# Fitting a nanobody to aspartate 1-decarboxylase

How do you cover a greasy patch of protein without stranding the polar groups beside it? This site on bacterial aspartate 1-decarboxylase mixes valines and aromatic rings, which favor burial, with hydroxyls and charges, which need water or a partner. Structures and outcomes here are computed rather than measured, so read every binding effect as a prediction.

Target: MLRKVCKGKLHRVRVTQADLNYMGSITLDPALMRAARIRPYEMVQITSLENGVIWHTYAIEGQENSGVVCLNGPPARHFQPGDHAIVLSLAWIDESEWEDFTASVVFVGDHNEITSVVTSRPFDGWQDGP

Starting nanobody: EVQLVESGGGLVQPGGSLTLSCAASGFTFSNYFIAWYRQAPGKKRELVAGVTPLGDKYYMDSVKGRFTISRDNAKNSVYLQMNSLRAEDTAVYYCAAMILGPGDTLKEYWGQGTLVTVSS

This is the structural model for those sequences.
Amino acid sequence: MLRKVCKGKLHRVRVTQADLNYMGSITLDPALMRAARIRPYEMVQITSLENGVIWHTYAIEGQENSGVVCLNGPPARHFQPGDHAIVLSLAWIDESEWEDFTASVVFVGDHNEITSVVTSRPFDGWQDGP
Amino acid sequence: EVQLVESGGGLVQPGGSLTLSCAASGFTFSNYFIAWYRQAPGKKRELVAGVTPLGDKYYMDSVKGRFTISRDNAKNSVYLQMNSLRAEDTAVYYCAAMILGPGDTLKEYWGQGTLVTVSS
């Protein structure tokens, strides 16, 4: 049985540009893409923290280490520079992969520079004691 | 009690090398993102290098090719090999361990820091 899962997450990235005049996509800094396990042309889910809009589109590479998060084409009507967004990398995994599955969660600073890349598990997330 | 203890900092000439070490206790080390951060006077703390539980490594641009992070889960230790050191690498270096907690909160543990000074 296949399950649809989140394999990567860009947590609260700042939208840097919104360009209505381009083809519909999201342009991302390749450093962010690798950290969230997003390959070029993969479909991603994008949620605006400002208005709750959920958008699905494909990712393309911008300039390395630029912090770019640019919404191109139709999504530019729903996202503005300065907005915060959550970007999800999705995958289908087989049931046999479930026990070893982890997701990458990427945290960023004010200019979308990576501050940490942490692992998330399908259950309660962590087991360390006092 | 969670503890992260850095060592290996010091004074070194430009072009020199240092190895920073961080010994961890009080948590399940193998499950955490382990990283070195640095803070120079008047600057924000920045990620220098990090390694995930799966072994994926991340480096800031200015240290790529010069610094190597490694982890030893059996010894609960993380290392930063710093080669070809430059004056701009002068900073207090911090070891940190991070994991995602309930409700998408970031749980962080930090060491006390070790000073690295690169000066001729």
């Amino acid at each position: 049985m296949l399950r649809k899962v989140c394999k990567g997450k860009l947590h609260r990235v700042r939208v840097t540009q919104a360009d209505l005049n381009y083809m519909g996509s999201i342009t991302l800094d390749p450093a962010l893409m690798r950290a969230a396990r997003i390959r070029p042309y993969e479909m991603v889910q994008i949620t605006s923290l400002e208005n709750g809009v959920i958008w699905h589109t494909y990712a393309i590479e911008g300039q390395e280490n630029s912090g770019v998060v640019c919404l191109n084409g139709p999504p530019a009507r729903h996202f503005q520079p300065g907005d915060h967004a959550i970007v999800l990398s999705l995958a289908w995994i087989d049931e046999s992969e479930w026990e070893d599955f982890t997701a990458s969660v990427v945290f960023v600073g004010d200019h979308n520079e990576i501050t940490s890349v942490v692992t998330s598990r399908p259950f309660d997330g962590w087991q360390d004691g006092p | 009690e969670v503890q992260l203890v850095e060592s290996g900092g010091g004074l070194v000439q430009p072009g020199g090398s240092l190895t920073l070490s961080c010994a961890a206790s009080g948590f399940t080390f193998s499950n955490y993102f382990i990283a070195w951060y640095r803070q120079a006077p008047g600057k924000k703390r920045e990620l220098v290098a990090g390694v995930t539980p799966l072994g994926d490594k991340y480096y800031m641009d200015s240290v790529k090719g010069r610094f190597t992070i490694s982890r030893d889960n059996a010894k609960n230790s993380v290392y930063l090999q710093m080669n070809s050191l430059r004056a701009e690498d002068t900073a207090v270096y911090y070891c940190a361990a991070m994991i995602l907690g309930p409700g998408d909160t970031l749980k962080e543990y930090w060491g006390q820091g070790t000073l690295v000074t690169v000066s001729s």

Numbering is sequential along each chain, not an antibody scheme. Each candidate is built on and compared with the incumbent, the best design so far.

## T52N

Q: The binder's Thr52, in CDR2, grazes target Val117. Is T52N a stronger binder than the starting design?

A: Yes, it is predicted to be far stronger, and becomes the incumbent. Asn52 brushes target Val117 and Thr119, while binder Leu54 settles against Thr119 and binder Leu106 leaves target Val118. These small changes hardly explain so large a gain.

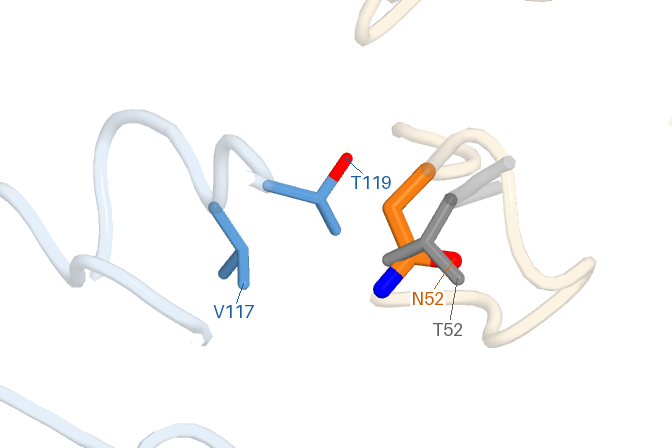
T52N beside target Val117 and Thr119, with the old side chain gray, the new one orange and target residues blue. Each close-up shows one of several predicted models, with close polar atoms joined by dashes; only those that persist from model to model count as bonds in the text.

## N31R+P53A

Q: Asn31 in CDR1 hydrogen-bonds to target Asp128, and Pro53 in CDR2 rests on target Thr119. Does N31R+P53A do anything to binding?

A: Yes, it strengthens predicted binding, and both swaps stay. Arg31 forms a salt bridge with target Asp124, and Ala53 keeps the Thr119 contact. The charge pairing plausibly helps, though neither swap is tested alone.

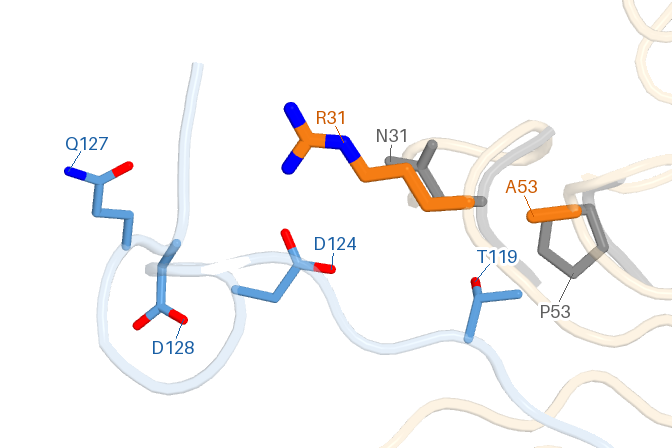
N31R+P53A with target Thr119, Asp124, Gln127 and Asp128.

## F33M

Q: Phe33 in CDR1 lies across target Ser116, Val117 and Val118. Does F33M hold the target more firmly than the incumbent does?

A: No, far less firmly in the model, so Phe33 stays. Met33 reaches only Val117, although binder Met98 picks up Ser116. A flexible chain probably covers this strand less well than a flat ring.

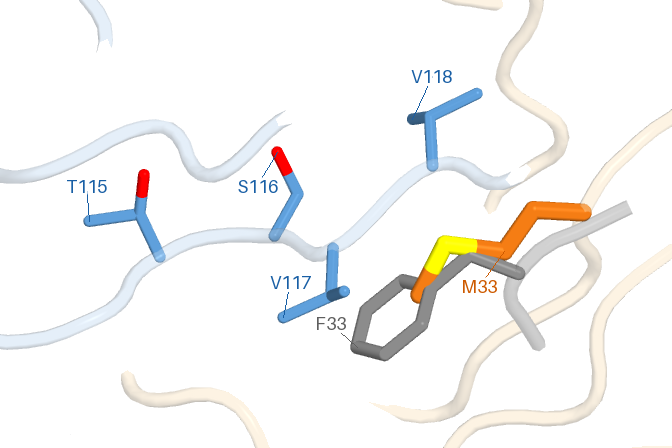
F33M with target Thr115 through Val118.

## K107I

Q: Lys107 in CDR3, initially paired with target Asp128, has no lasting target contact in the incumbent. Is it true that K107I binds more poorly?

A: No, it is predicted to bind more strongly, and is kept. Ile107 finds no stable partner in this model either, so the contacts leave the gain unexplained.

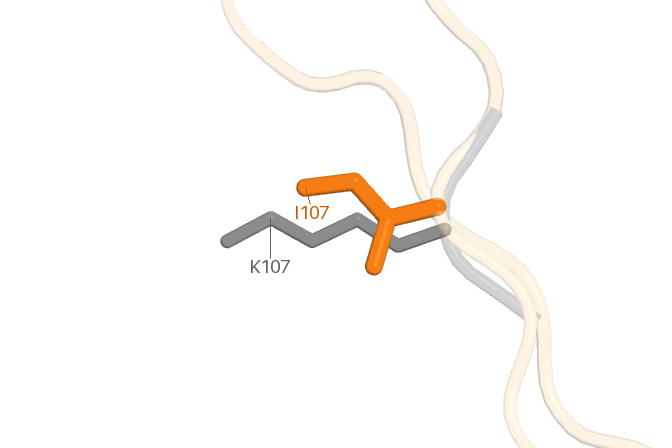
K107I, with no target residue near enough to draw.

## F33W+L106P

Q: Binder Phe33 covers target Ser116 through Val118, and Leu106 in CDR3 touches target Phe107 and Val118. Say we make F33W+L106P: gain, loss or no real change?

A: A predicted gain, and both swaps carry forward. Trp33 covers the same stretch, while Pro106 retains only Phe107. Binder Thr28 and Arg31 gain hydrogen bonds to target Asp128 and Gln127, respectively, though binder Asp104 loses its salt bridge to target Lys9. A broader ring or a stiffer loop could be responsible.

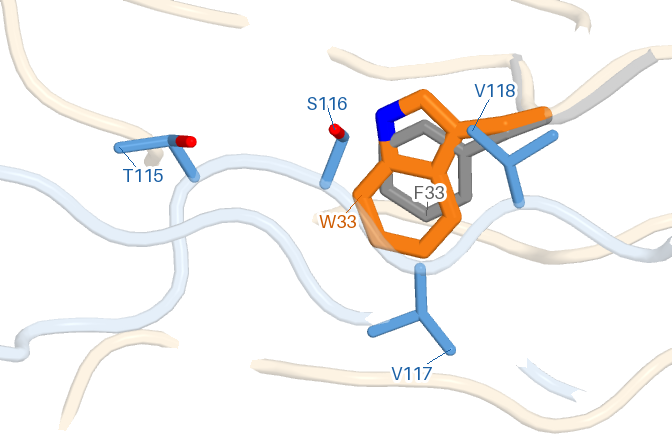
F33W with target Thr115 through Val118.

## Y32H+P102T

Q: Tyr32 in CDR1 hydrogen-bonds to target Asp128, and Pro102 in CDR3 leans on target Trp126. Is Y32H+P102T a stronger binder than the incumbent?

A: No, it is predicted to be far weaker, and is dropped. Neither new residue holds a target contact, the pose shifts, and binder Thr28 and Arg31 lose their hydrogen bonds. Either swap could be loosening the grip on this target loop.

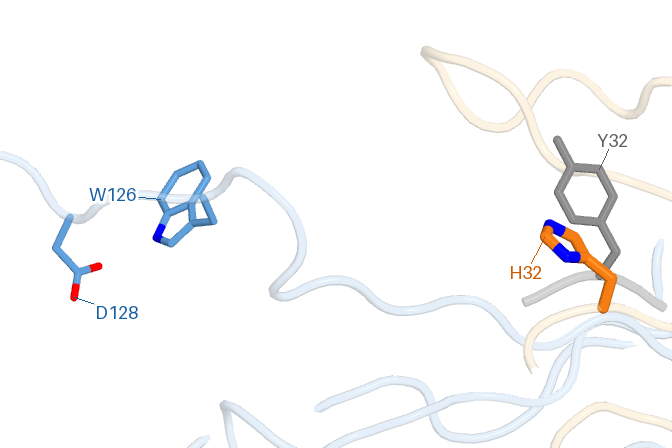
Y32H with target Trp126 and Asp128.

## G101L+P106I

Q: In CDR3, Gly101 skims target Trp126 and Pro106 meets target Phe107. Does G101L+P106I affect binding at all?

A: Yes, it greatly weakens modelled binding, so the incumbent stands. Ile106 still meets Phe107, but Leu101 has no consistent partner and binder Ile99 loses Trp126. The loop may need glycine's flexibility, proline's constraint, or both.

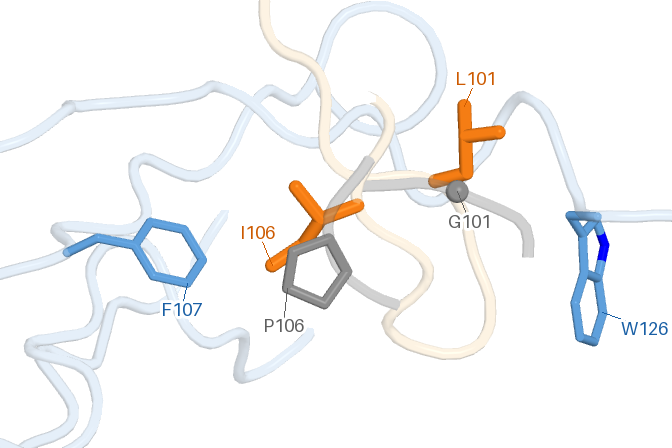
G101L+P106I with target Phe107 and Trp126.

## L100F+P106L

Q: Leu100 in CDR3 sits against target Val105 and Phe107, and binder Pro106 shares Phe107. Does L100F+P106L leave the target more firmly bound?

A: No, the computed hold is far weaker, and the pair is discarded. Both positions keep their partners, with Phe100 adding target Ser120 and Leu106 adding target Val118. New salt bridges appear, but binder Thr28 and Arg31 lose their hydrogen bonds. Extra bulk in CDR3 may disturb how CDR1 sits.

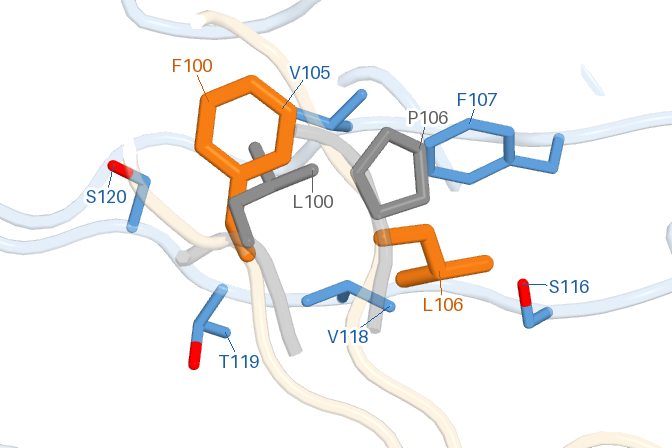
L100F+P106L with target residues including Val105, Phe107, Val118 and Ser120.

## L100V

Q: Binder Leu100 nestles against target Val105 and Phe107. Would you say L100V binds more poorly than the incumbent?

A: Yes, predicted binding is weaker, so leucine stays. Val100 keeps both partners and adds target Val118, while binder Arg31 loses target Gln127. The shorter, beta-branched side chain may fit this patch only at a cost elsewhere.

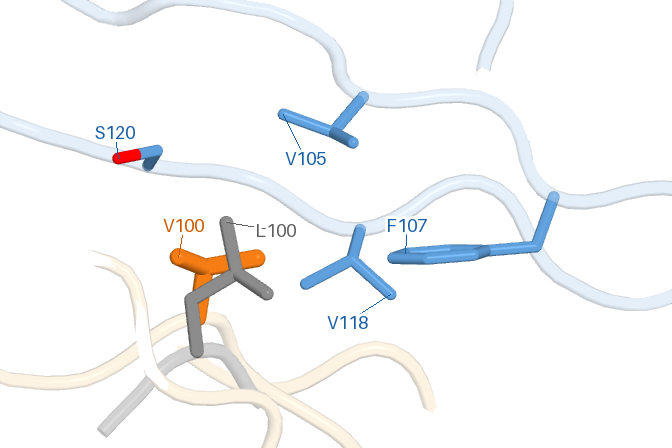
L100V with target Val105, Phe107, Val118 and Ser120.

## G101M

Q: Binder Gly101 lightly contacts target Trp126. Suppose we introduce G101M: gain, loss or no real change?

A: A large predicted loss, so glycine stays. Met101 reaches target Gly125, but binder Thr28 and Tyr32 lose their hydrogen bonds to target Asp128. A side chain here may push the target loop away from CDR1.

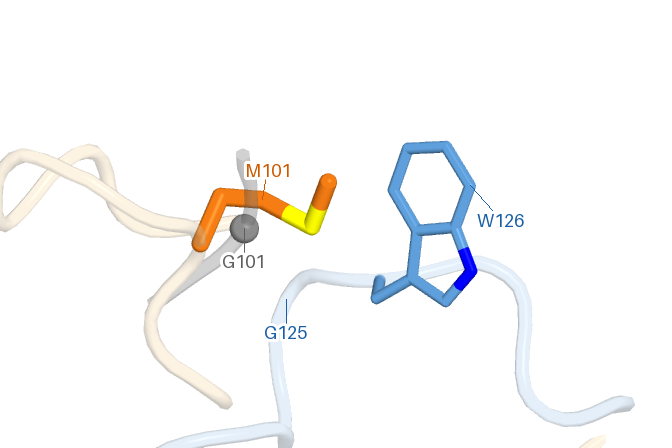
G101M with target Gly125 and Trp126.

## L54V

Q: Leu54 in CDR2 rests against target Thr119. Is L54V a stronger binder than the incumbent?

A: No, it is predicted to be about equivalent, and is not adopted. Val54 only grazes Thr119, suggesting that close packing here contributes little.

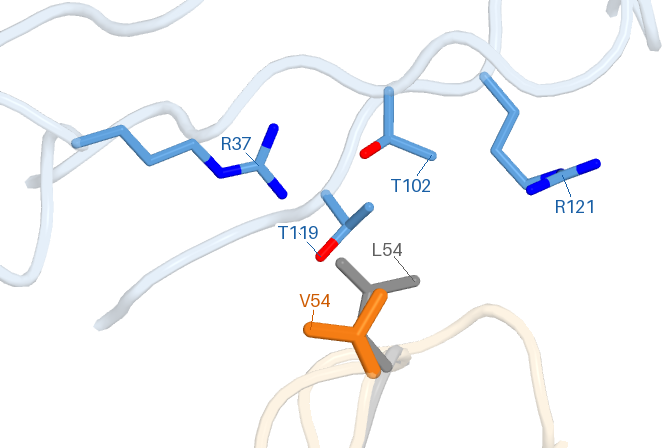
L54V with target Arg37, Thr102, Thr119 and Arg121.

## W33Q+I99F

Q: Binder Trp33 spans target Ser116 through Val118, and Ile99 in CDR3 presses on target Trp126. Does W33Q+I99F change binding?

A: Yes, predicted binding falls sharply, and the incumbent remains. The model cannot place this candidate reliably, so its contacts are unknown. Losing the ring over the strand and crowding Trp126 are both possible causes.

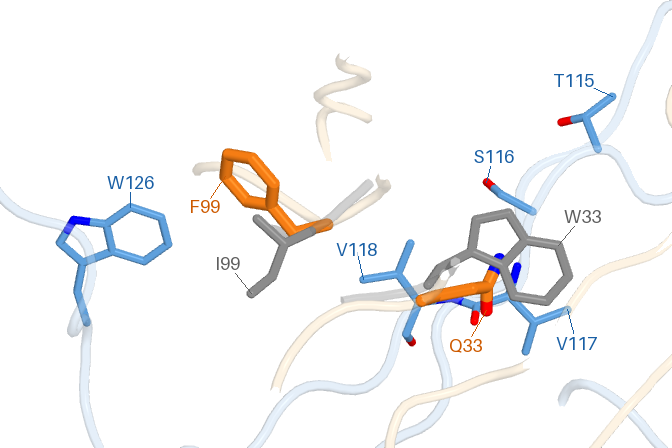
W33Q+I99F laid onto the incumbent's pose, with target Thr115 through Val118 and Trp126.

## L100H+P102Y

Q: Binder Leu100 contacts target Val105 and Phe107, and binder Pro102 contacts target Trp126. I'm curious: does L100H+P102Y grip more firmly?

A: No, the expected grip is far weaker, and neither swap stays. The binding geometry is too uncertain to interpret. Polar histidine may suit the greasy patch poorly, or tyrosine may not fit where proline does.

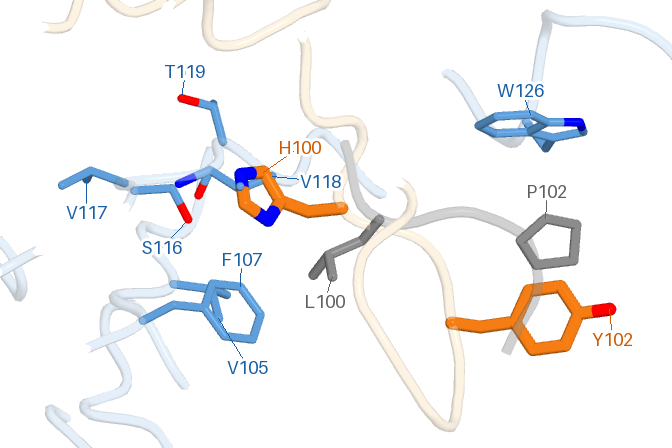
L100H+P102Y laid onto the incumbent's pose, with target residues including Val105, Phe107 and Trp126.

## L54I

Q: Binder Leu54 lies against target Thr119. Is it true that L54I binds more poorly?

A: No, computed binding is comparable, and leucine stays. Ile54 just brushes target Arg37 and Thr119. As with valine, the exact shape seems to matter little here.

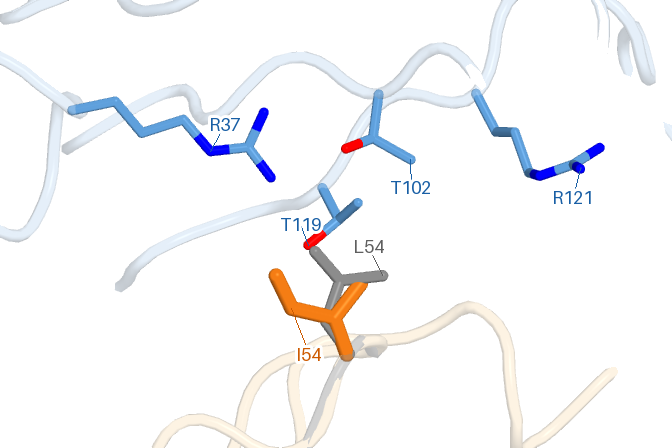
L54I with target Arg37, Thr102, Thr119 and Arg121.

## G101V

Q: Binder Gly101 sits just within reach of target Trp126. Say we make G101V: gain, loss or no real change?

A: A large predicted loss, and the swap is dropped. Val101 still skims Trp126, but binder Arg31 loses target Gln127, and binder Thr28 loses its backbone hydrogen bond to target Asp128. Together with the methionine result, this suggests that the loop needs glycine's small size or backbone freedom.

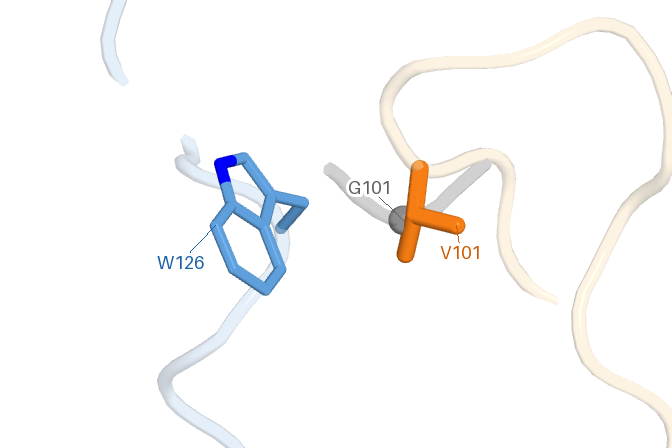
G101V with target Trp126.

## R31Q+Y32E

Q: Binder Arg31 pairs with target Asp124 and hydrogen-bonds to Gln127, though it lies near the target's like-charged Arg121. Binder Tyr32 hydrogen-bonds to target Asp128. Is R31Q+Y32E a stronger binder than the incumbent?

A: No, it is predicted to be weaker, and is set aside. Gln31 trades the salt bridge for a hydrogen bond to Asp124, Glu32 finds no regular partner, and binder Thr28 loses Asp128. Removing positive charge and adding negative charge probably suits this acidic loop poorly.

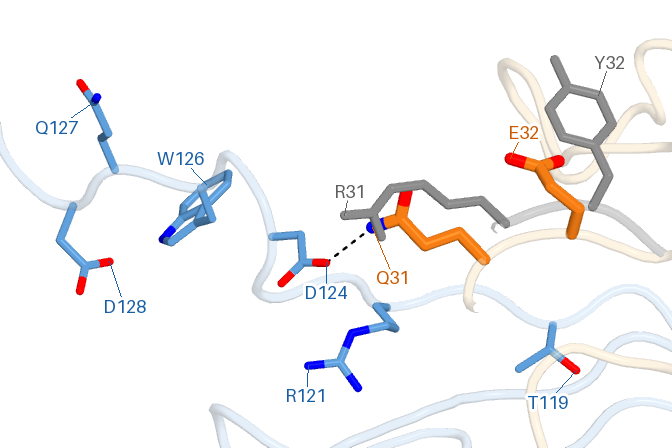
R31Q+Y32E with target residues including Arg121, Asp124, Gln127 and Asp128.

## What this target wants

The best design carries N31R+F33W+T52N+P53A+L106P+K107I. It has a confidently modelled interface and is predicted to bind far better than the start.

Final nanobody: EVQLVESGGGLVQPGGSLTLSCAASGFTFSRYWIAWYRQAPGKKRELVAGVNALGDKYYMDSVKGRFTISRDNAKNSVYLQMNSLRAEDTAVYYCAAMILGPGDTPIEYWGQGTLVTVSS

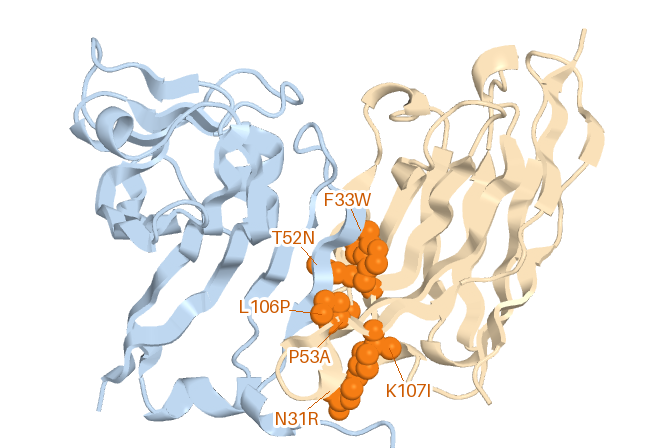
The final complex, with the target pale blue, the binder pale orange and side chains that differ from the start as orange spheres.

Along the target's strands, the predictions favor an aromatic ring at binder position 33 over Ser116 through Val118, and leucine at 100 against Val105 and Phe107. Binder Pro106 joins that patch, though its benefit is inseparable from that of Trp33. The framework adds untested contacts through Tyr37, Lys44, Leu47, Tyr58 and Asp61.

At the target's acidic loop, they favor positive charge and hydrogen-bond donors: binder Arg31 for Asp124, and Thr28 and Tyr32 for Asp128. Target Trp126 takes nonpolar contacts from binder Ile99, Pro102 and, in the final model, Ile107. Binder Asn52 is strongly favored for unclear reasons, while position 54 accepts leucine, valine or isoleucine.

The predictions argue against replacing binder Gly101, giving up the ring at 33 or shortening Leu100. Paired swaps also caution against replacing Pro102, adding bulk to CDR3 or making CDR1 more acidic.